# Side-chain swaps in a minibinder against a molybdopterin cofactor sulfurase domain

This site asks a binder to cover exposed hydrophobic side chains, satisfy the polar groups of a loop and accommodate a cluster of arginines, all at once. The target is a molybdopterin cofactor sulfurase domain containing protein from Gammaproteobacteria, and the binder has 79 residues. Every structure and outcome here is computed rather than measured.

Target sequence: MSRFLSNIQAGRLEWIGLRPERQAPMRVVEQALAIADRGLQGDRRAVGSKGAARQITIISDEFIQSIAENLGREFISPDLLRRNLVVSGLKLNALHYQYIQIGDAVFQLTATCHPCSRMDSTLGEGGLAAMLGYGGMCANIIESGKIQCGDTVLYLPPGTYQDRQMILC

Starting binder: MNRLDRLFDQLVGLYMRYGLAAHPALAARFFQIHAEIQAPREPEDDGEVEDPGDFQRRLDDAEAKLNAFRARVEREAGQ

In silico complex, binder last:
Amino acid sequence: MSRFLSNIQAGRLEWIGLRPERQAPMRVVEQALAIADRGLQGDRRAVGSKGAARQITIISDEFIQSIAENLGREFISPDLLRRNLVVSGLKLNALHYQYIQIGDAVFQLTATCHPCSRMDSTLGEGGLAAMLGYGGMCANIIESGKIQCGDTVLYLPPGTYQDRQMILC
Amino acid sequence: MNRLDRLFDQLVGLYMRYGLAAHPALAARFFQIHAEIQAPREPEDDGEVEDPGDFQRRLDDAEAKLNAFRARVEREAGQ
Repeated sequence: MSRFLSNIQAGRLEWIGLRPERQAPMRVVEQALAIADRGLQGDRRAVGSKGAARQITIISDEFIQSIAENLGREFISPDLLRRNLVVSGLKLNALHYQYIQIGDAVFQLTATCHPCSRMDSTLGEGGLAAMLGYGGMCANIIESGKIQCGDTVLYLPPGTYQDRQMILC
Repeated sequence: MNRLDRLFDQLVGLYMRYGLAAHPALAARFFQIHAEIQAPREPEDDGEVEDPGDFQRRLDDAEAKLNAFRARVEREAGQ
């Protein structure tokens, strides 16, 4: 089962942004601490109750390129999309309920991160429509750890992560 | 995935599958339903907590609208 995917270094962490306040500009950082069951340290989501369902948001660079094309633009700055992480080289939306490792942290992809109507204000007319289907994924943080731009994003097949859970018990 | 996420997946799926951008009346209804479901109700964003019963009724309403919309889309764009 894992013979093909486990042999490929397919993804890379390209960009990290924190949301310090509701609707405030994102703060772009080169590294962050992912805190299990909470969020990225310094992100608004991390100060909430443990066990929140949408601790971190992740979008692929490929999806950002698609959104830009849908809007007739060469480029869209990732901070306008209010996603925490931009990754490349991995099809995140195919990994629903599965695990990835970035740096020292482990994440579980939990749901499609749908765009909201505020994208019409942020990206201009048609922003929401341009982002439909391309909003990326929400995730929970399963193991705390440091992440930094340039880190490899590794898919952890179900057997691999289950073995780690058994070891930790 | 929770019930709200599933409703959004289904709604957006209709938009993408049937190319509703090319169907102005259906697109308008899609965005109306999308806005009704997408209340800014994330507790960690505003500190607000929606009453569980009110939330469930909102999801029931949303599901009913989605089902009626799906039927309309299949009738009008599926032909």

Each mutant is compared with the parent sequence, meaning the best design up to that point. Swaps always refer to the binder.

## D9I

The binder bearing D9I is predicted to fall far behind the parent sequence. Asp9, in binder helix 1, hydrogen-bonds to target His114, which an isoleucine side chain cannot do. The mutant cannot be placed reliably on the target, so blaming that lost bond is an inference.

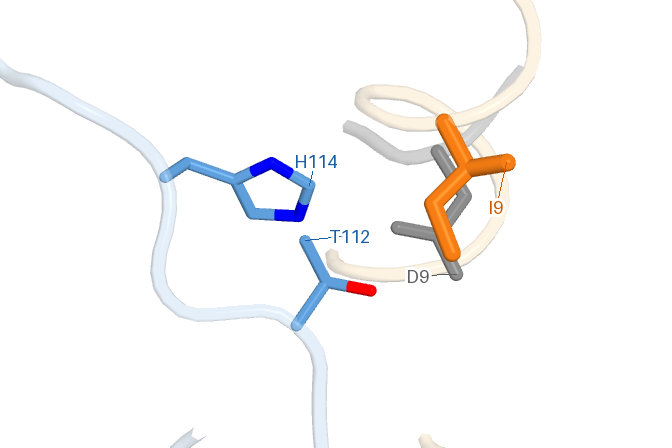
D9I near target Thr112 and His114, with the old side chain gray, the new one orange and target residues blue. Dashes in these pictures mark polar contacts in a single prediction; a bond that most other predictions lack is treated as absent in the text.

## Q38D

With Q38D, predicted affinity improves. Gln38, in binder helix 2, rests against target Cys116. Aspartate keeps that contact and adds hydrogen bonds to the backbone and side chain of target Ser117, so its shorter reach seems to suit this loop. Binder Glu42, Pro43 and Glu44 also gain contacts with target Arg22, Cys116 and Arg19, respectively. Q38D is carried forward.

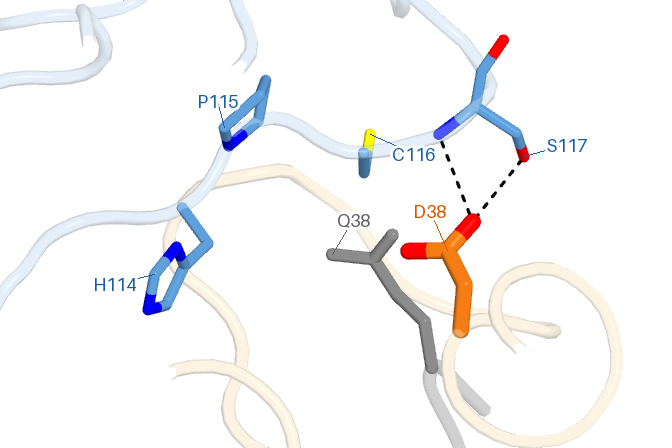
Q38D beside target His114, Pro115, Cys116 and Ser117.

## L4I/D46Y

Per the model, L4I/D46Y probably boosts affinity by a large margin. In binder helix 1, Leu4 has no steady contact and Ile4 only grazes target Arg54. In helix 2, Asp46 gives up a salt bridge to that arginine, and the tyrosine lies against target Arg22, Arg44 and Arg45. Binder His34 also gains a hydrogen bond to the backbone of target Pro115.

Aromatic rings often pair well with arginine, but the swaps arrive together, so neither can take the credit. Both join the parent sequence.

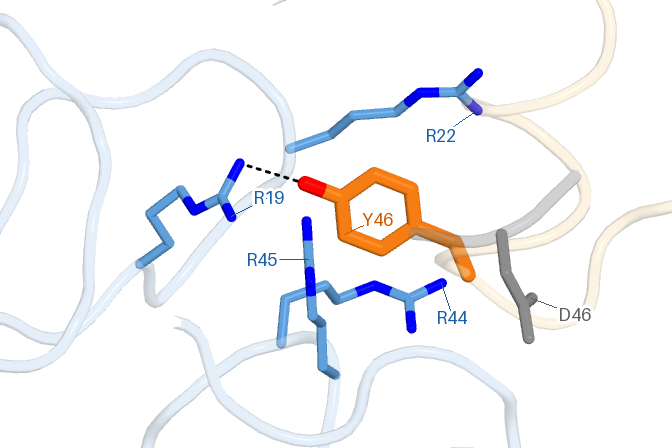
D46Y among target Arg19, Arg22, Arg44 and Arg45, with the old binder laid onto the new pose.

## D9Y

The D9Y mutant does far worse than the parent sequence in the prediction. Tyrosine only brushes target His114, losing the aspartate's hydrogen bond, and binder Arg41 loses its bonds to the backbone of target His114 and Pro115. Together with D9I, this suggests that position 9 needs a compact polar group.

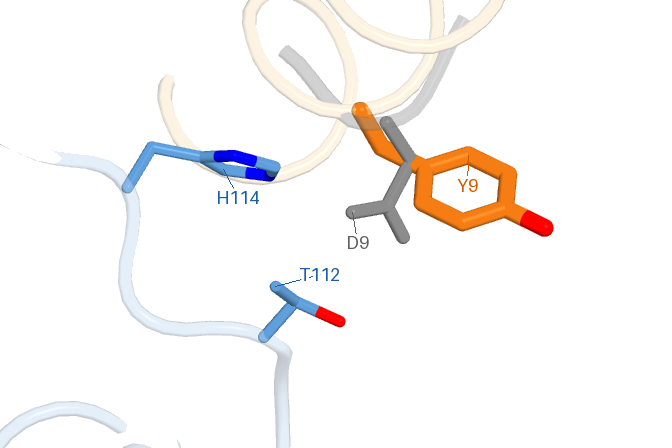
D9Y next to target Thr112 and His114.

## D38Y

For D38Y, computed affinity worsens sharply. The hydrogen bonds to target Ser117 disappear, the ring only skims target His114, Pro115 and Cys116, and the binder shifts. Tyrosine is probably too bulky to bond where aspartate does.

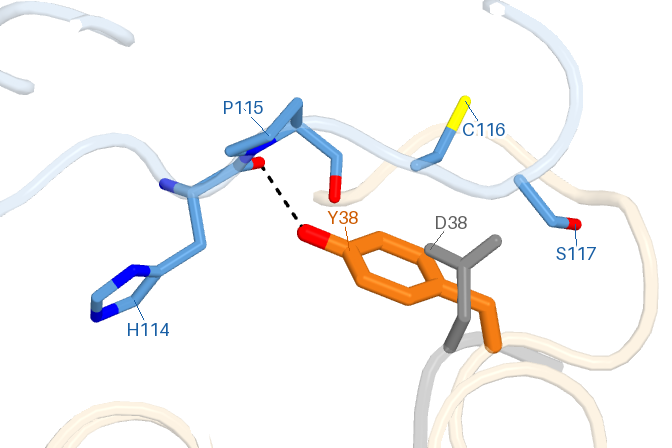
D38Y against the target loop from His114 to Ser117.

## H34M

According to the model, H34M probably lowers affinity greatly. His34, in binder helix 2, bonds to the backbone of target Pro115 while touching target Cys116 and Leu128. Methionine keeps only the Leu128 contact, and the pose changes. It supplies hydrophobic surface but no side-chain hydrogen-bond donor, a plausible reason for the drop.

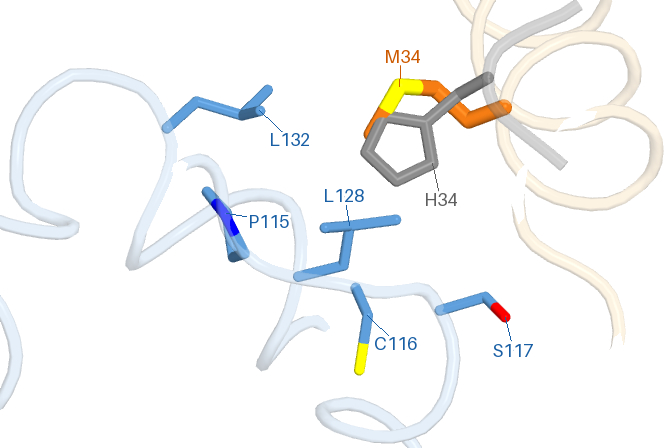
H34M with target Pro115, Cys116, Ser117, Leu128 and Leu132.

## M1Q

The binder carrying M1Q is predicted to trail the parent sequence by a wide margin. Met1, in the binder's opening loop, lightly touches target His96 and Tyr97, whereas glutamine finds no lasting partner. The binder moves, and its His34 loses the bond to target Pro115. A nonpolar terminus may help seat it, although such faint contacts hardly explain so large an effect.

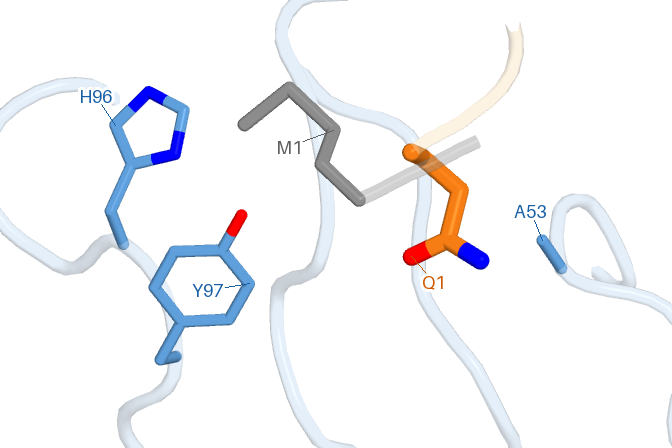
M1Q near target Ala53, His96 and Tyr97.

## Y46N

With Y46N, modelled affinity worsens. Where tyrosine lies against target Arg22, Arg44 and Arg45, asparagine just reaches Arg22 and Arg44. It offers those arginines neither a broad ring nor a negative charge, which may account for the loss.

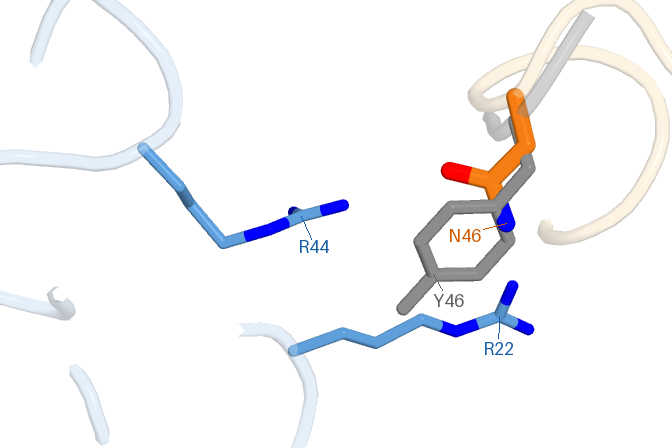
Y46N beside target Arg22 and Arg44, with the old binder overlaid on the new pose.

## N2Y/F30V

The model suggests that N2Y/F30V lowers affinity substantially. In the binder's opening loop, Asn2 hydrogen-bonds to target Arg54, while tyrosine merely leans on it. In binder helix 2, Phe30 sits against target Leu132, which the smaller valine scarcely reaches. The pose shifts, and binder Met16 also leaves Leu132. Either swap, or both, could be responsible.

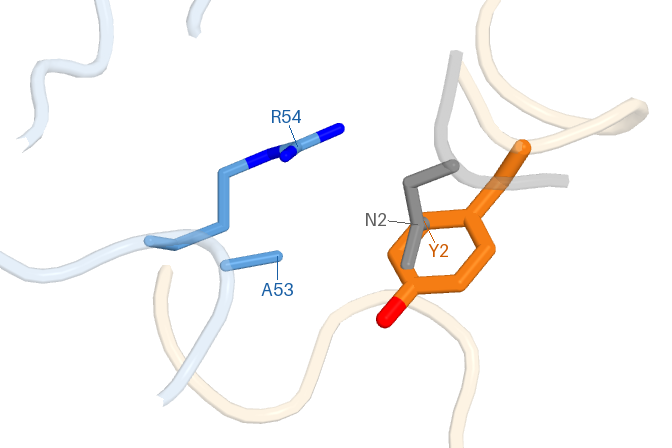
N2Y next to target Ala53 and Arg54.

## H34Y

The H34Y mutant is predicted to underperform the parent sequence. Tyrosine preserves the bond to target Pro115 and the contact with Leu128, trading target Cys116 for Ser117 and Leu132. However, the binder shifts, and its Glu42 and Glu44 lose salt bridges to target Arg118 and Arg54 while other bridges form. The cost may lie in that rearrangement.

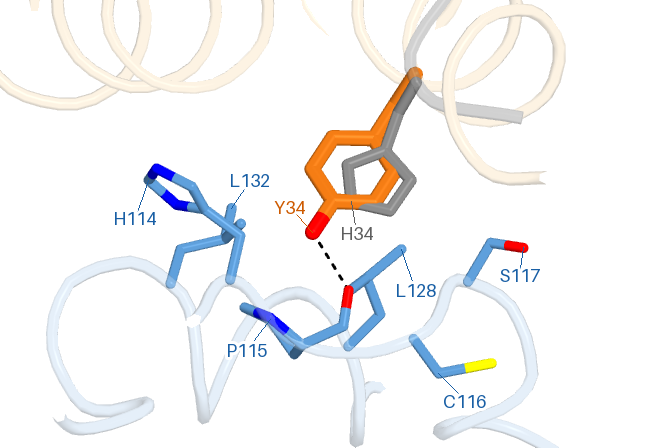
H34Y among target Pro115, Cys116, Ser117, Leu128 and Leu132.

## P43E

For P43E, computed affinity improves. Neither proline nor glutamate at this helix 2 position touches the target consistently. Nearby, binder Tyr46 gains a backbone hydrogen bond to target Arg44 and loses contact with Arg45. Removing proline may relax the backbone, and negative charge may suit the arginine-rich surroundings, but direct contacts do not explain the gain. P43E enters the parent sequence.

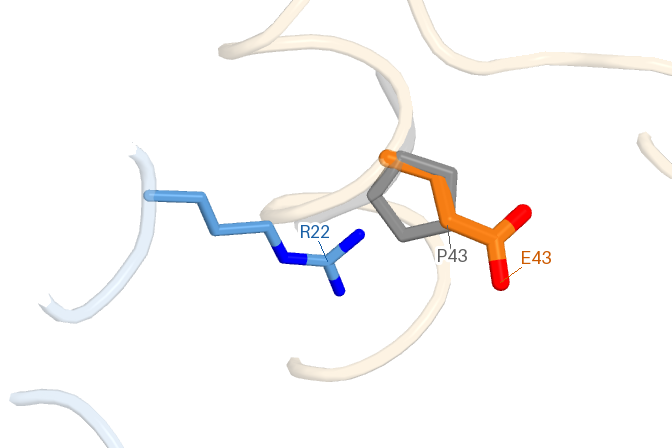
P43E with target Arg22.

## D5E/Y46E

Per the model, D5E/Y46E probably causes a large fall in affinity. Asp5, in binder helix 1, contacts target Ala111 and forms a salt bridge with target Arg54. The longer glutamate makes only glancing contacts there. Binder Glu46 holds none of the tyrosine's contacts with target Arg22 and Arg44, and the pose shifts. The effects cannot be separated, but complementary charge alone appears insufficient.

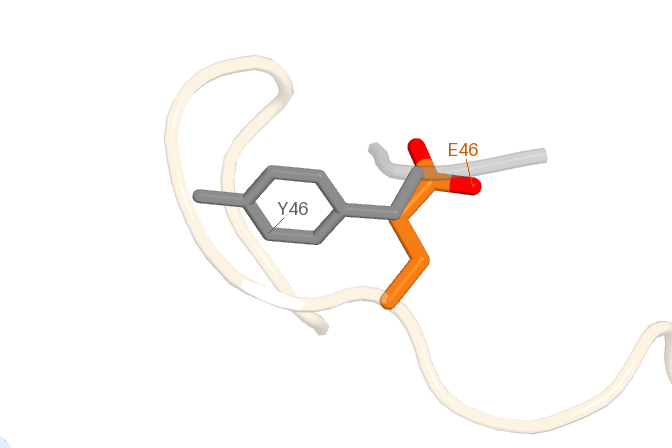
Y46E with the old binder laid onto the new pose and no target residue close enough to draw.

## Y46D

The binder bearing Y46D is predicted to perform like the parent sequence, which keeps Tyr46. Aspartate replaces the tyrosine's packing and backbone hydrogen bond with salt bridges to target Arg19, Arg22 and Arg44. A ring and a well-placed charge seem to be comparable solutions here, which also cautions against crediting tyrosine alone for the L4I/D46Y gain.

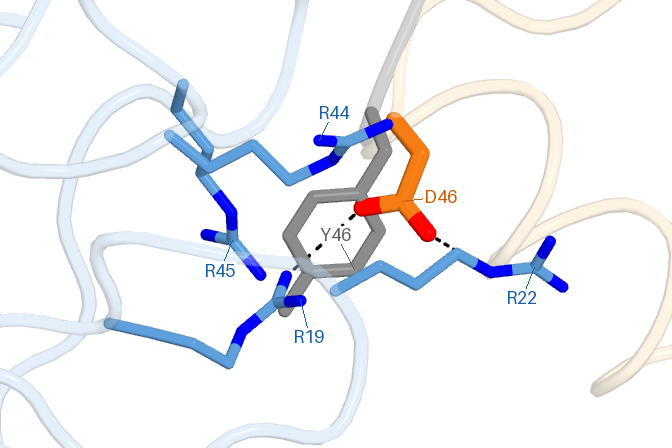
Y46D among target Arg19, Arg22, Arg44 and Arg45.

## E43D/Y46P

With E43D/Y46P, expected affinity drops steeply. Binder Asp43 gains a salt bridge to target Arg82 that glutamate lacks, but position 46 lets go of target Arg22 and Arg44, and the binder moves. Proline may distort this part of helix 2, although neither swap is tested alone.

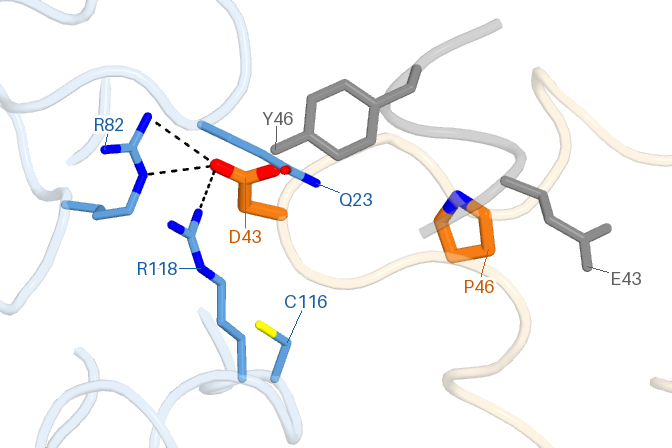
E43D/Y46P with target Gln23, Arg82, Cys116 and Arg118, the old binder overlaid on the new pose.

## H34Y with Glu43 present

On this parent sequence, the model suggests that H34Y leaves affinity about unchanged, and the swap is not kept. Tyrosine again preserves the bond to target Pro115, reaches target Leu132 and gives up Cys116, this time without a shift in pose. The backgrounds differ only by P43E, so tolerance for the larger ring may depend on the rest of the helix.

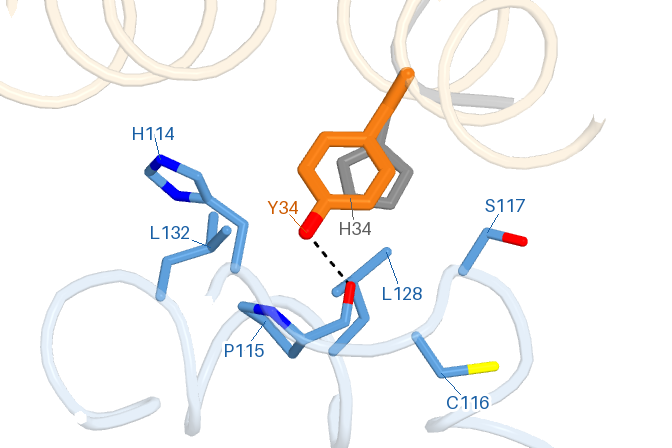
H34Y in the Glu43 binder, beside target Pro115, Cys116, Ser117, Leu128 and Leu132.

## D38N

The D38N mutant roughly matches the parent sequence in the prediction, and Asp38 stays. Asparagine retains the contact with target Cys116 and the hydrogen bond to the Ser117 side chain, though it loses the bond to that residue's backbone. Since glutamine and tyrosine fare worse than aspartate, short reach and polarity seem to matter more than charge.

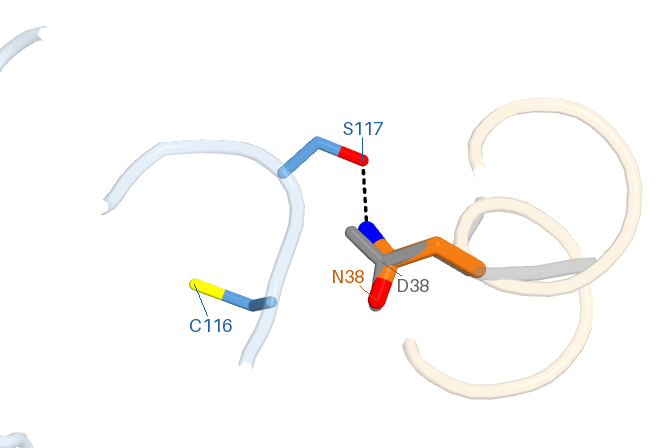
D38N beside target Cys116 and Ser117.

## What this target wants

The best design carries L4I/Q38D/P43E/D46Y. It ranks far above the starting binder, and its interface is predicted with confidence.

Final binder: MNRIDRLFDQLVGLYMRYGLAAHPALAARFFQIHAEIDAPREEEDYGEVEDPGDFQRRLDDAEAKLNAFRARVEREAGQ

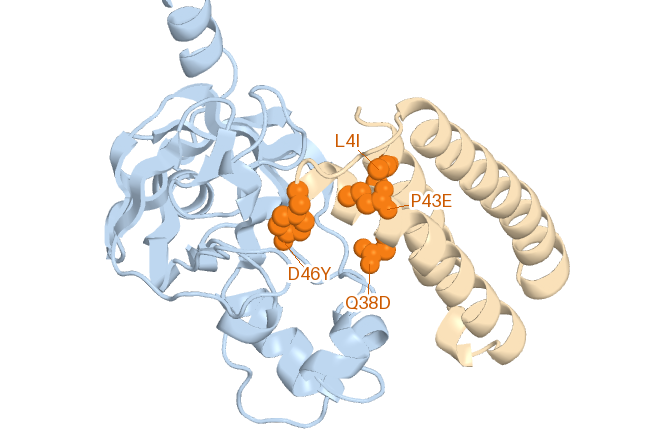
The final complex, with the target pale blue, the binder pale orange and side chains that differ from the start as orange spheres.

The predictions favor precise hydrogen bonding to the target loop from His114 to Ser117. On the binder, that means Asp9, a short polar residue at 38 (aspartate or asparagine), and a donor ring at 34, where histidine is more dependable than tyrosine. Binder Arg41 also bonds to this loop's backbone.

Alongside, binder Phe8, Val12, Tyr15, Met16, Phe30 and Phe31 provide hydrophobic cover for target His114, Leu128 and Leu132, although none is tested alone. The target's arginines are met by binder Asn2, Asp5, Glu42, Glu44, Asp45 and Glu48, plus tyrosine or aspartate at 46. Glutamate is favored over proline at 43.

The predictions argue against isoleucine or tyrosine at 9, tyrosine at 38, methionine at 34, asparagine at 46 and glutamine at 1. N2Y/F30V, D5E/Y46E and E43D/Y46P are disfavored as pairs, with the individual contributions unresolved.